# Designing a minibinder against a Streptomyces DUF6907 protein

The site on this Streptomyces DUF6907 domain-containing protein mixes acidic side chains and arginines with nonpolar patches and exposed strand backbone. A binder has to cover the nonpolar surface while supplying partners for the polar groups it buries. The design under review is an 87-residue minibinder whose interface draws on three strands and two helices.

Target sequence: MTETSLPRPECPQWCATDHEPEMPHAAEEGYLHVSAPYRVHLPSHPELDSDRQRDLTLDVVAMQRPGSAPEPARIELSLQGANSRTDESFAVIAGPLALDQALDQLRQAAAALETWRGLLESRPRGD

Starting binder sequence: SKKMRKLTININPEKESIEEIKEDLLEIAKEVVASEDSYRVVIDTDKGTIIGMPSKKSFIGFLIYVLSKFPKLKKIAEELKELEKEV

Structure prediction before any mutation:
Amino acid sequence: MTETSLPRPECPQWCATDHEPEMPHAAEEGYLHVSAPYRVHLPSHPELDSDRQRDLTLDVVAMQRPGSAPEPARIELSLQGANSRTDESFAVIAGPLALDQALDQLRQAAAALETWRGLLESRPRGD
Amino acid sequence: SKKMRKLTININPEKESIEEIKEDLLEIAKEVVASEDSYRVVIDTDKGTIIGMPSKKSFIGFLIYVLSKFPKLKKIAEELKELEKEV
Repeated sequence: MTETSLPRPECPQWCATDHEPEMPHAAEEGYLHVSAPYRVHLPSHPELDSDRQRDLTLDVVAMQRPGSAPEPARIELSLQGANSRTDESFAVIAGPLALDQALDQLRQAAAALETWRGLLESRPRGD
Repeated sequence: SKKMRKLTININPEKESIEEIKEDLLEIAKEVVASEDSYRVVIDTDKGTIIGMPSKKSFIGFLIYVLSKFPKLKKIAEELKELEKEV
């Protein structure tokens, strides 16, 4: 760094990002703030499931453009991509209305699963 | 049209073959370099999460940075340096 200061990251309290790798390019590209992920681990069945079970990953992200404060945060949902080593974002929740709608749907999904509990305890007689 | 994508890469050198990590990372790097999209990259490891947003032009350098922190993965970092020269 000679005579021009680089823009600095203005980390929200939830940011878990190591910004050192971004600094050489921050004047052109800014910073991305990403939280520690929350991972939803679902059990797999050793005989019925493939060897690749997808975890649902949730994190909070905010873009900080060069010279600016961080933009409003959003939640990103990710699933395992085509390469088993990667996760790819498939949905974004931006703003409180979208969050309310997402929570409502997830609550209904949980209720549906609970409704099906009895089906898993039955064993139909095959003929 | 181009879009910004988040790419999370999971690496656990304590539970995975080093050769599998190498092969997968080389494949990912080649795909990213050839893509029309821009990427934000998060790397999750068994020792913690290293999160950054390299541009396409800095993506391979970011991988080299992360891999260089693990002695078992240093050879992969050297191979990525050769790939970086080819682009």

All structures and changes in binding described here are computed predictions, and none has been checked by experiment. Each mutant is built on the current lead, initially the starting binder, and compared with it. Mutated residues always belong to the binder, and the residues they contact belong to the target.

## Thr8Asn and Met53Leu

Thr8, in the first strand, pairs its backbone with target Asp87, while Met53, in the third, rests on Glu29 and Met63. The mutant ranks worse and has no reliable pose. Asparagine favors strands less than threonine does, which may weaken the pairing, though leucine's shorter reach could also matter.

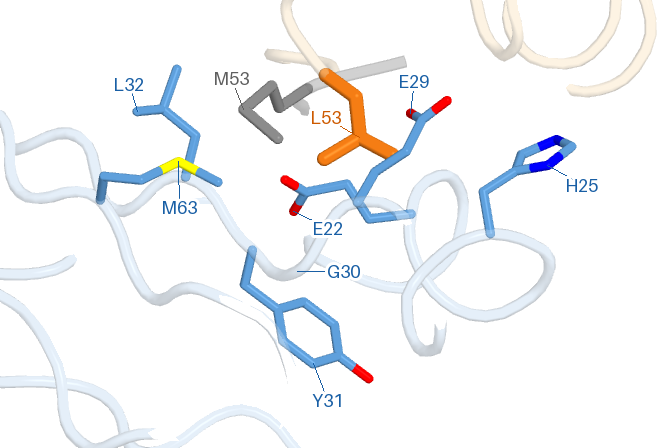
Met53Leu near target Glu29, Leu32 and Met63, with the old side chain gray, the new one orange and target residues blue. Throughout, dashed lines are the polar contacts of just the one model drawn; only those that persist from model to model count as bonds in the text.

## Lys6Ile and Ile51Tyr

First-strand Lys6 forms salt bridges with target Asp59 and Glu76, and third-strand Ile51 lies against Thr17 and Val34. This pair ranks worse, with no dependable placement on the target. Isoleucine offers the two acids no polar partner, and tyrosine may be too bulky at 51.

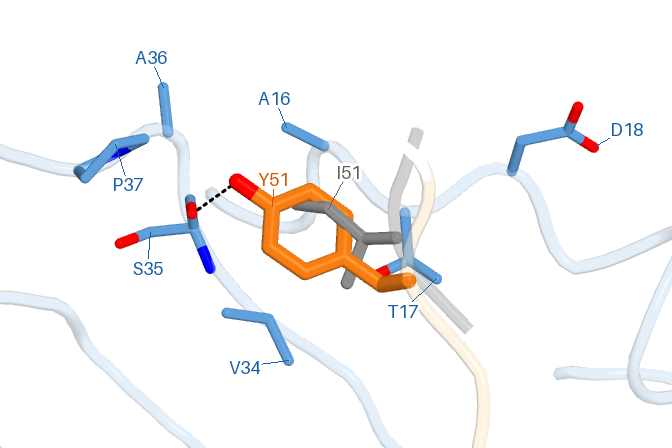
Ile51Tyr beside target Thr17, Asp18 and Val34.

## Asp24Asn and Ile28Val

Both positions are in the first helix, where Asp24 makes a salt bridge to target Arg85 and Ile28 touches Asn83 and Thr86. The result ranks worse, and its pose is uncertain. Removing a charge and a methyl group plausibly loosens the helix's hold on this stretch.

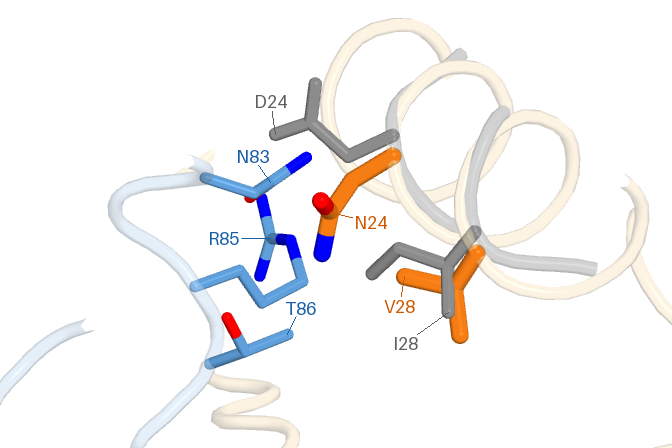
Asp24Asn and Ile28Val laid onto the earlier pose, near target Asn83, Arg85 and Thr86.

## Glu16Ile and Arg40Lys

Glu16 reaches from a loop to pair with target Arg85. Second-strand Arg40 contacts Leu32 and bridges to Glu76, but lies near the like charge of Arg74. The mutant ranks worse and yields no trustworthy complex. Since lysine keeps the positive charge, losing the acid at 16 is the likelier cost.

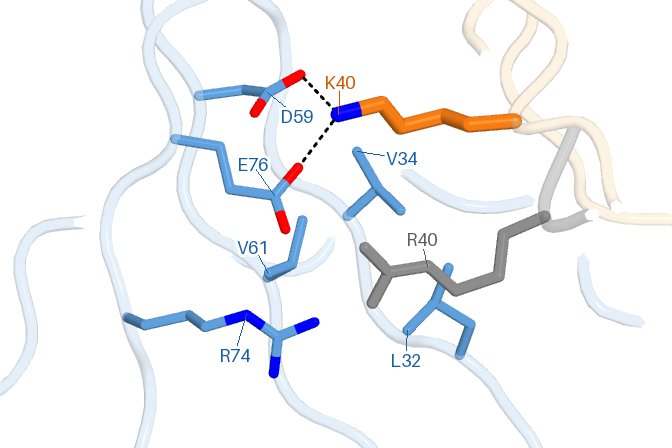
Arg40Lys among target Leu32, Arg74 and Glu76.

## Arg40Lys and Met53Phe

Arg40, next to target Leu32, Arg74 and Glu76, now changes along with Met53, which touches Glu29 and Met63. This mutant ranks better and becomes the current lead, carrying both mutations forward.

The pose shifts. Lys40 keeps the arginine's neighbors and adds target Met63 and Phe90, while Phe53 settles on Pro21. Binder Thr8 trades its pairing with Asp87 for hydrogen bonds to Gln80 and Glu88, and binder Arg5 loses its salt bridge to Glu88. Aromatic rings pack well on proline, which may explain the gain, but neither mutation is tested alone.

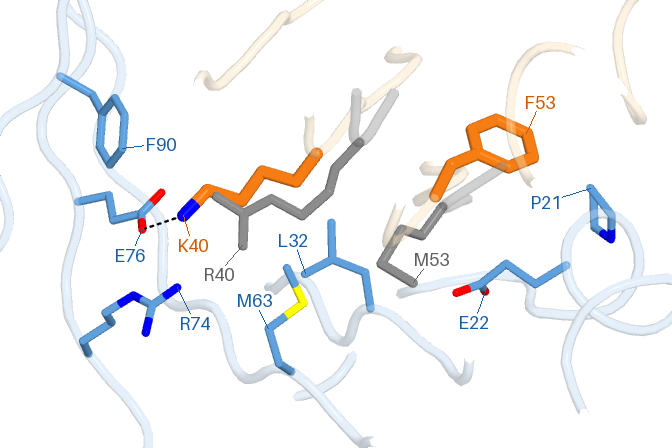
Arg40Lys and Met53Phe with target Pro21, Leu32, Met63, Glu76 and Phe90.

## Leu7Gln and Pro54Lys

First-strand Leu7 leans on target Thr86. Pro54, in the loop after the third strand, nestles against Glu22 and the run from Glu29 to Leu32. The combination ranks far worse, with no convincing pose. Despite the nearby acids, position 54 may need proline's compact rigidity, and glutamine also removes nonpolar packing at 7.

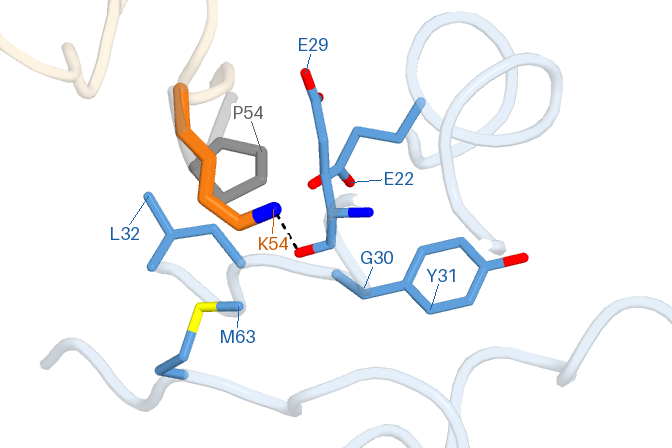
Pro54Lys near target Glu22, Glu29, Tyr31 and Leu32.

## Lys40Tyr and Pro54Ala

Lys40 bridges to target Glu76 and touches Leu32, Met63 and Phe90, while Pro54 contacts Glu22 and Glu29 through Leu32. Replacing both ranks far worse. In a shifted pose, Tyr40 retains Leu32 and Met63 and hydrogen-bonds to the Glu29 backbone, but Ala54 has no lasting contact. That bond apparently cannot repay the lost salt bridge and proline packing.

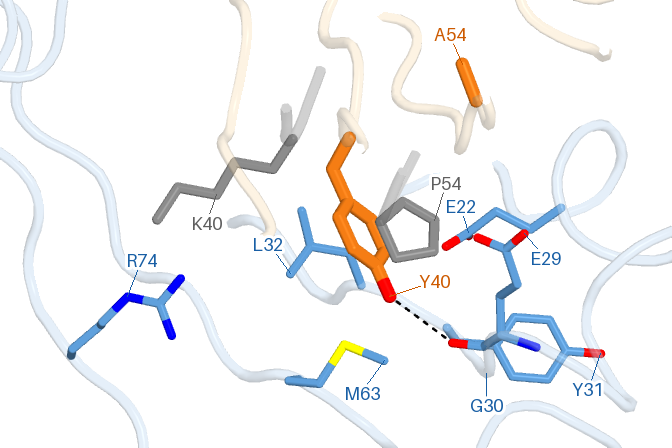
Lys40Tyr and Pro54Ala near target Glu29, Leu32, Met63 and Arg74.

## Leu7Asp and Gly52Trp

Leu7 sits on target Thr86, and third-strand Gly52 only grazes Thr17, Glu22 and Leu32. The mutant ranks far worse and cannot be placed with confidence. Aspartate is a poor strand former and lands near target Asp87, while tryptophan may not fit where glycine did.

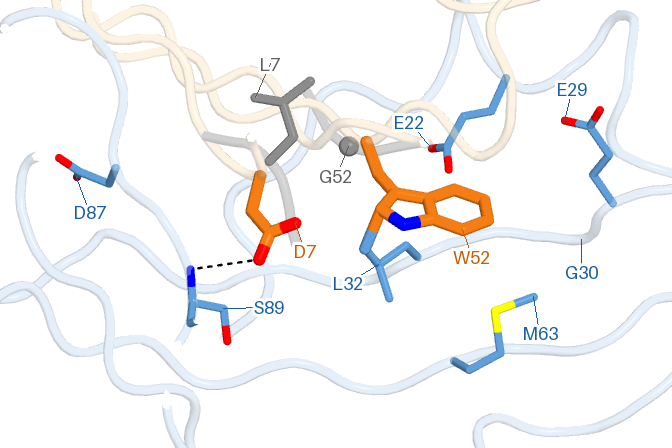
Gly52Trp and Leu7Asp with target Glu22, Leu32, Met63 and Asp87.

## Glu31Gln and Lys57Arg

First-helix Glu31 hydrogen-bonds to target Thr86, and second-helix Lys57 lies against His25 and Glu29. Although conservative, these mutations rank far worse. The pose moves, and neither new side chain holds a steady contact. Both helices may lose an anchor, though the contacts do not show why such similar residues cannot serve.

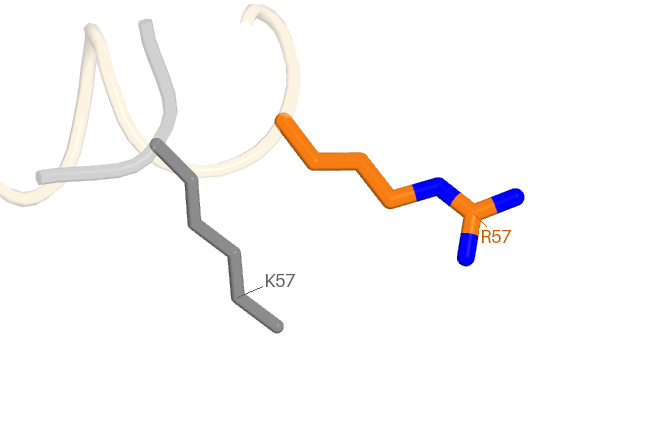
Lys57Arg with the old binder laid onto the new pose, where no target residue is near enough to draw.

## Val42Leu and Lys57Tyr

Second-strand Val42 meets target Val34, while Lys57 touches His25 and Glu29. Here the design ranks far worse, leaving no reliable pose. Leucine may spoil a close fit between valines, or tyrosine may lack the flexible shape that lets lysine lie along this surface.

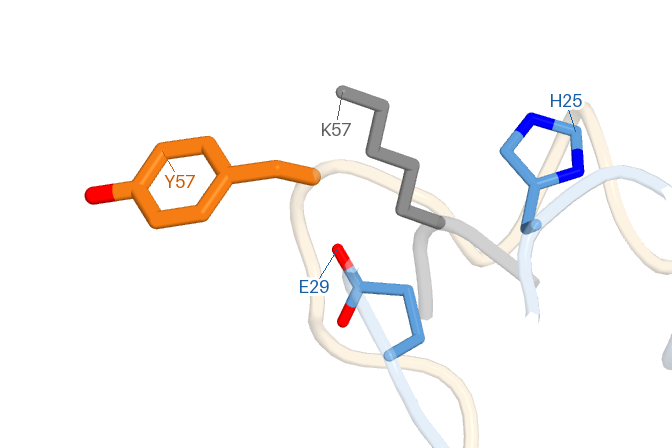
Lys57Tyr laid onto the earlier pose, beside target His25 and Glu29.

## Val32Glu and Phe53Tyr

Val32, in the first helix, has no consistent target contact, and Phe53 covers target Pro21. The pair ranks far worse, and its placement is uncertain. The added hydroxyl may be awkward to bury, or glutamate may disturb the binder's own packing.

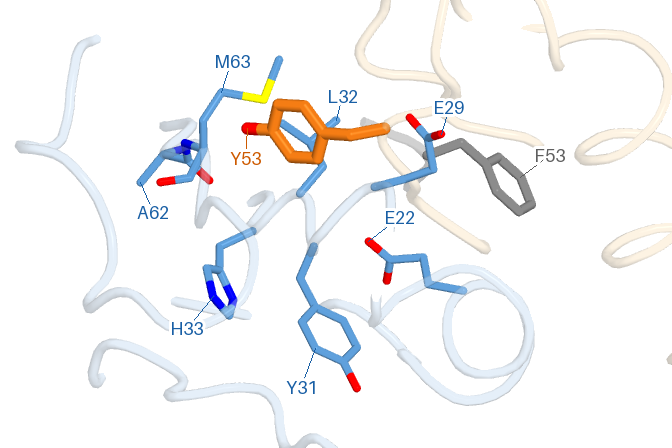
Phe53Tyr laid onto the earlier pose, near target Glu22, Leu32 and Met63.

## Ile50Val and Pro54Ile

Third-strand Ile50 pairs its backbone with target Asp18 and touches Val34 and Pro37, while Pro54 sits against Glu22 and Glu29 through Leu32. This mutant ranks worse. Neither replacement stays in contact as the pose shifts, although binder Thr8 regains Asp87. Nonpolar character alone seems insufficient, so shape probably matters at one or both positions.

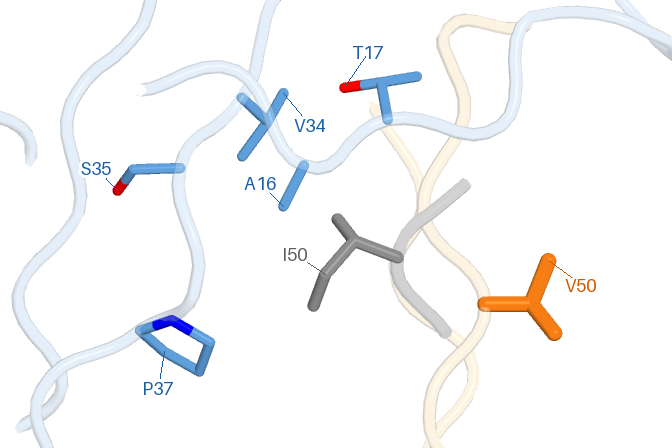
Ile50Val near target Thr17, Val34 and Pro37.

## Asn10Trp and Lys57Thr

First-strand Asn10 hydrogen-bonds to target Arg39, and Lys57 rests on His25 and Glu29. The outcome ranks far worse. In an altered pose, Trp10 contacts Arg39 and Gln80 and pairs its backbone with Arg85, but Thr57 loses touch with the target. Every replacement of Lys57 accompanies a large drop, suggesting that lysine matters here, though it never changes alone.

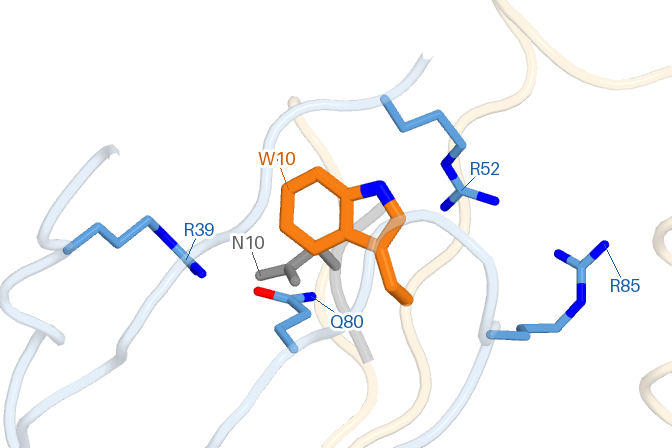
Asn10Trp among target Arg39, Gln80 and Arg85.

## Arg5Lys and Leu7Met

In the first strand, Arg5 just brushes target Phe90 and Leu7 contacts Thr86. These substitutions rank worse. Met7 keeps Thr86, Lys5 finds no steady partner, and binder Lys40 loses Phe90 while binder Phe53 picks up Glu22. Such small differences do not clearly explain the decline.

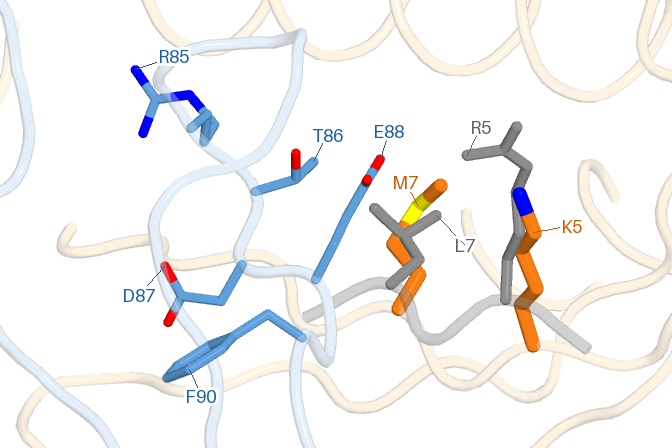
Leu7Met and Arg5Lys near target Thr86, Glu88 and Phe90.

## Lys6Tyr and Asp44Glu

Lys6 bridges to target Asp59 and Glu76, hydrogen-bonds to Ser78 and touches Phe90. Second-strand Asp44 forms a salt bridge with Arg39. The mutant ranks far better, and both mutations pass into the current lead.

Tyr6 hydrogen-bonds to target Asp59, packs against it and Val61, Glu76 and Ser89, and pairs its backbone with Ser89. Glu44 keeps Arg39 and also reaches Pro37. Binder Arg5 and Thr8 recover their original partners, Glu88 and Asp87. Unlike the earlier isoleucine, tyrosine offers both broad packing and a polar tip, which may secure the strand pairing. The longer acid at 44 could share the credit.

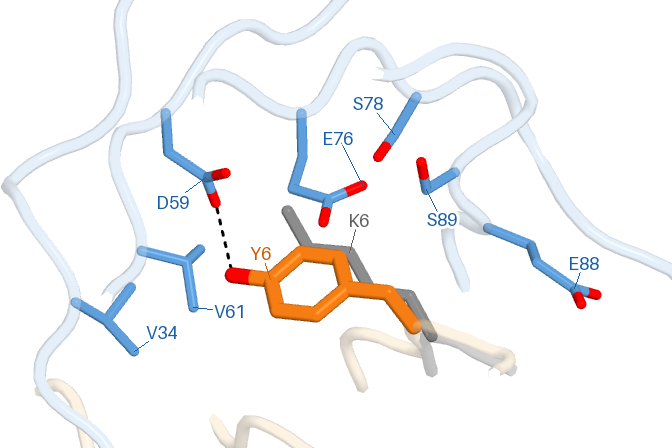
Lys6Tyr among target Asp59, Val61, Glu76 and Ser89.

## Phe53Met and Phe62Leu

Phe53 and second-helix Phe62 both press on target Pro21. Exchanging them ranks far worse. The binder adopts a different pose, with Leu62 still on Pro21 and Met53 on Leu32. This supports the idea that the proline is best covered by aromatic rings, without showing which ring matters more.

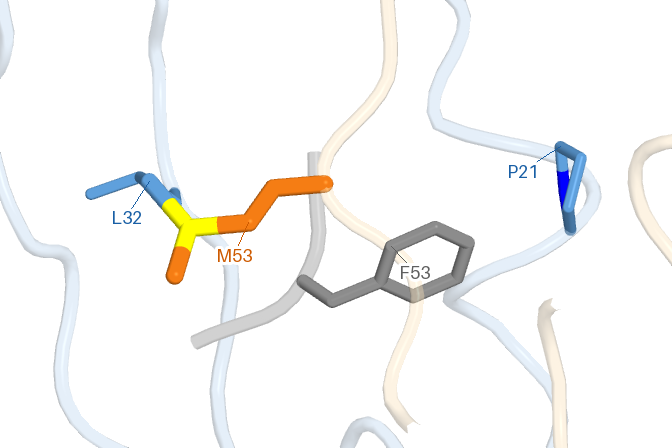
Phe53Met beside target Pro21 and Leu32.

## Glu31Lys and Ile51Tyr

Glu31 now makes only glancing contact with target Ala82, while Ile51 touches Pro21. The design ranks far worse and has no credible pose. Tyrosine at 51 again accompanies a decline, consistent with crowding, but the charge reversal could also unsettle the first helix.

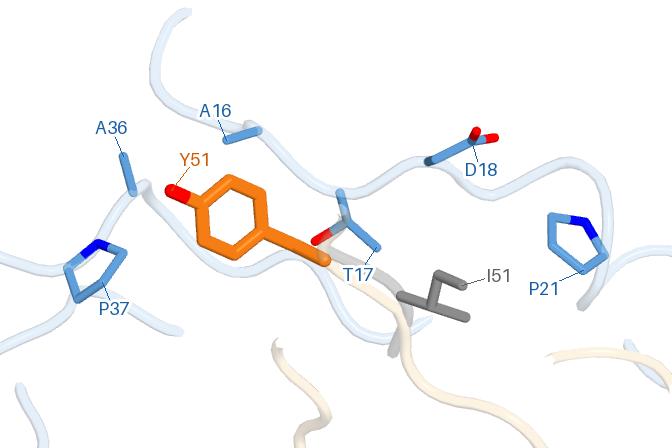
Ile51Tyr near target Thr17, Asp18 and Pro21.

## What the predictions favor

The best design carries Lys6Tyr, Arg40Lys, Asp44Glu and Met53Phe. It ranks far better than the start, and its interface is predicted with confidence.

Final binder sequence: SKKMRYLTININPEKESIEEIKEDLLEIAKEVVASEDSYKVVIETDKGTIIGFPSKKSFIGFLIYVLSKFPKLKKIAEELKELEKEV

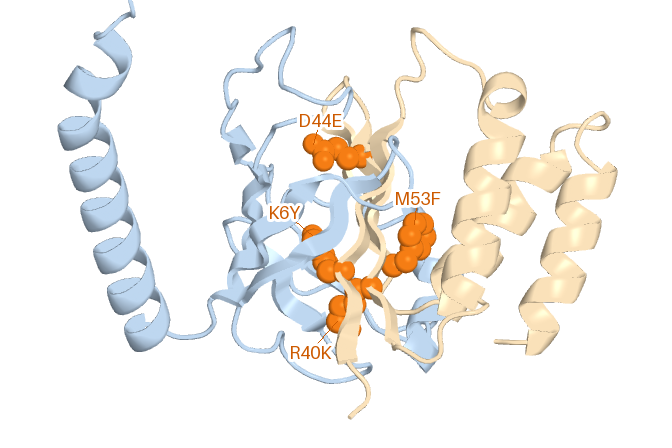
The final complex, with the target pale blue, the binder pale orange and side chains that differ from the start as orange spheres.

The predictions favor a first strand in which binder Tyr6, Thr8 and Asn10 pair with the backbone of target Ser89, Asp87 and Arg85. Position 6 suits an aromatic ring with a hydrogen-bonding tip for Asp59, and position 7 suits leucine against Thr86. Charges are matched by binder Glu16 and Asp24 at target Arg85, binder Glu44 at Arg39 and binder Arg5 at Glu88.

Elsewhere the modelled interface relies on close packing. Binder Ile51, Phe53 and Phe62 cover target Pro21, binder Val42 and Ile50 meet Val34, and binder Pro54 fits against Glu29, Tyr31 and Met63. Binder Lys40 contributes by lying along Leu32 and Met63.

The changes to avoid appear to be polar residues at binder position 7, bulky rings at 51 or 52, loss of the acids facing target Arg85, and replacement of binder Pro54, Lys57 or the two phenylalanines. Every mutant carries two mutations, so each single-position preference remains an inference.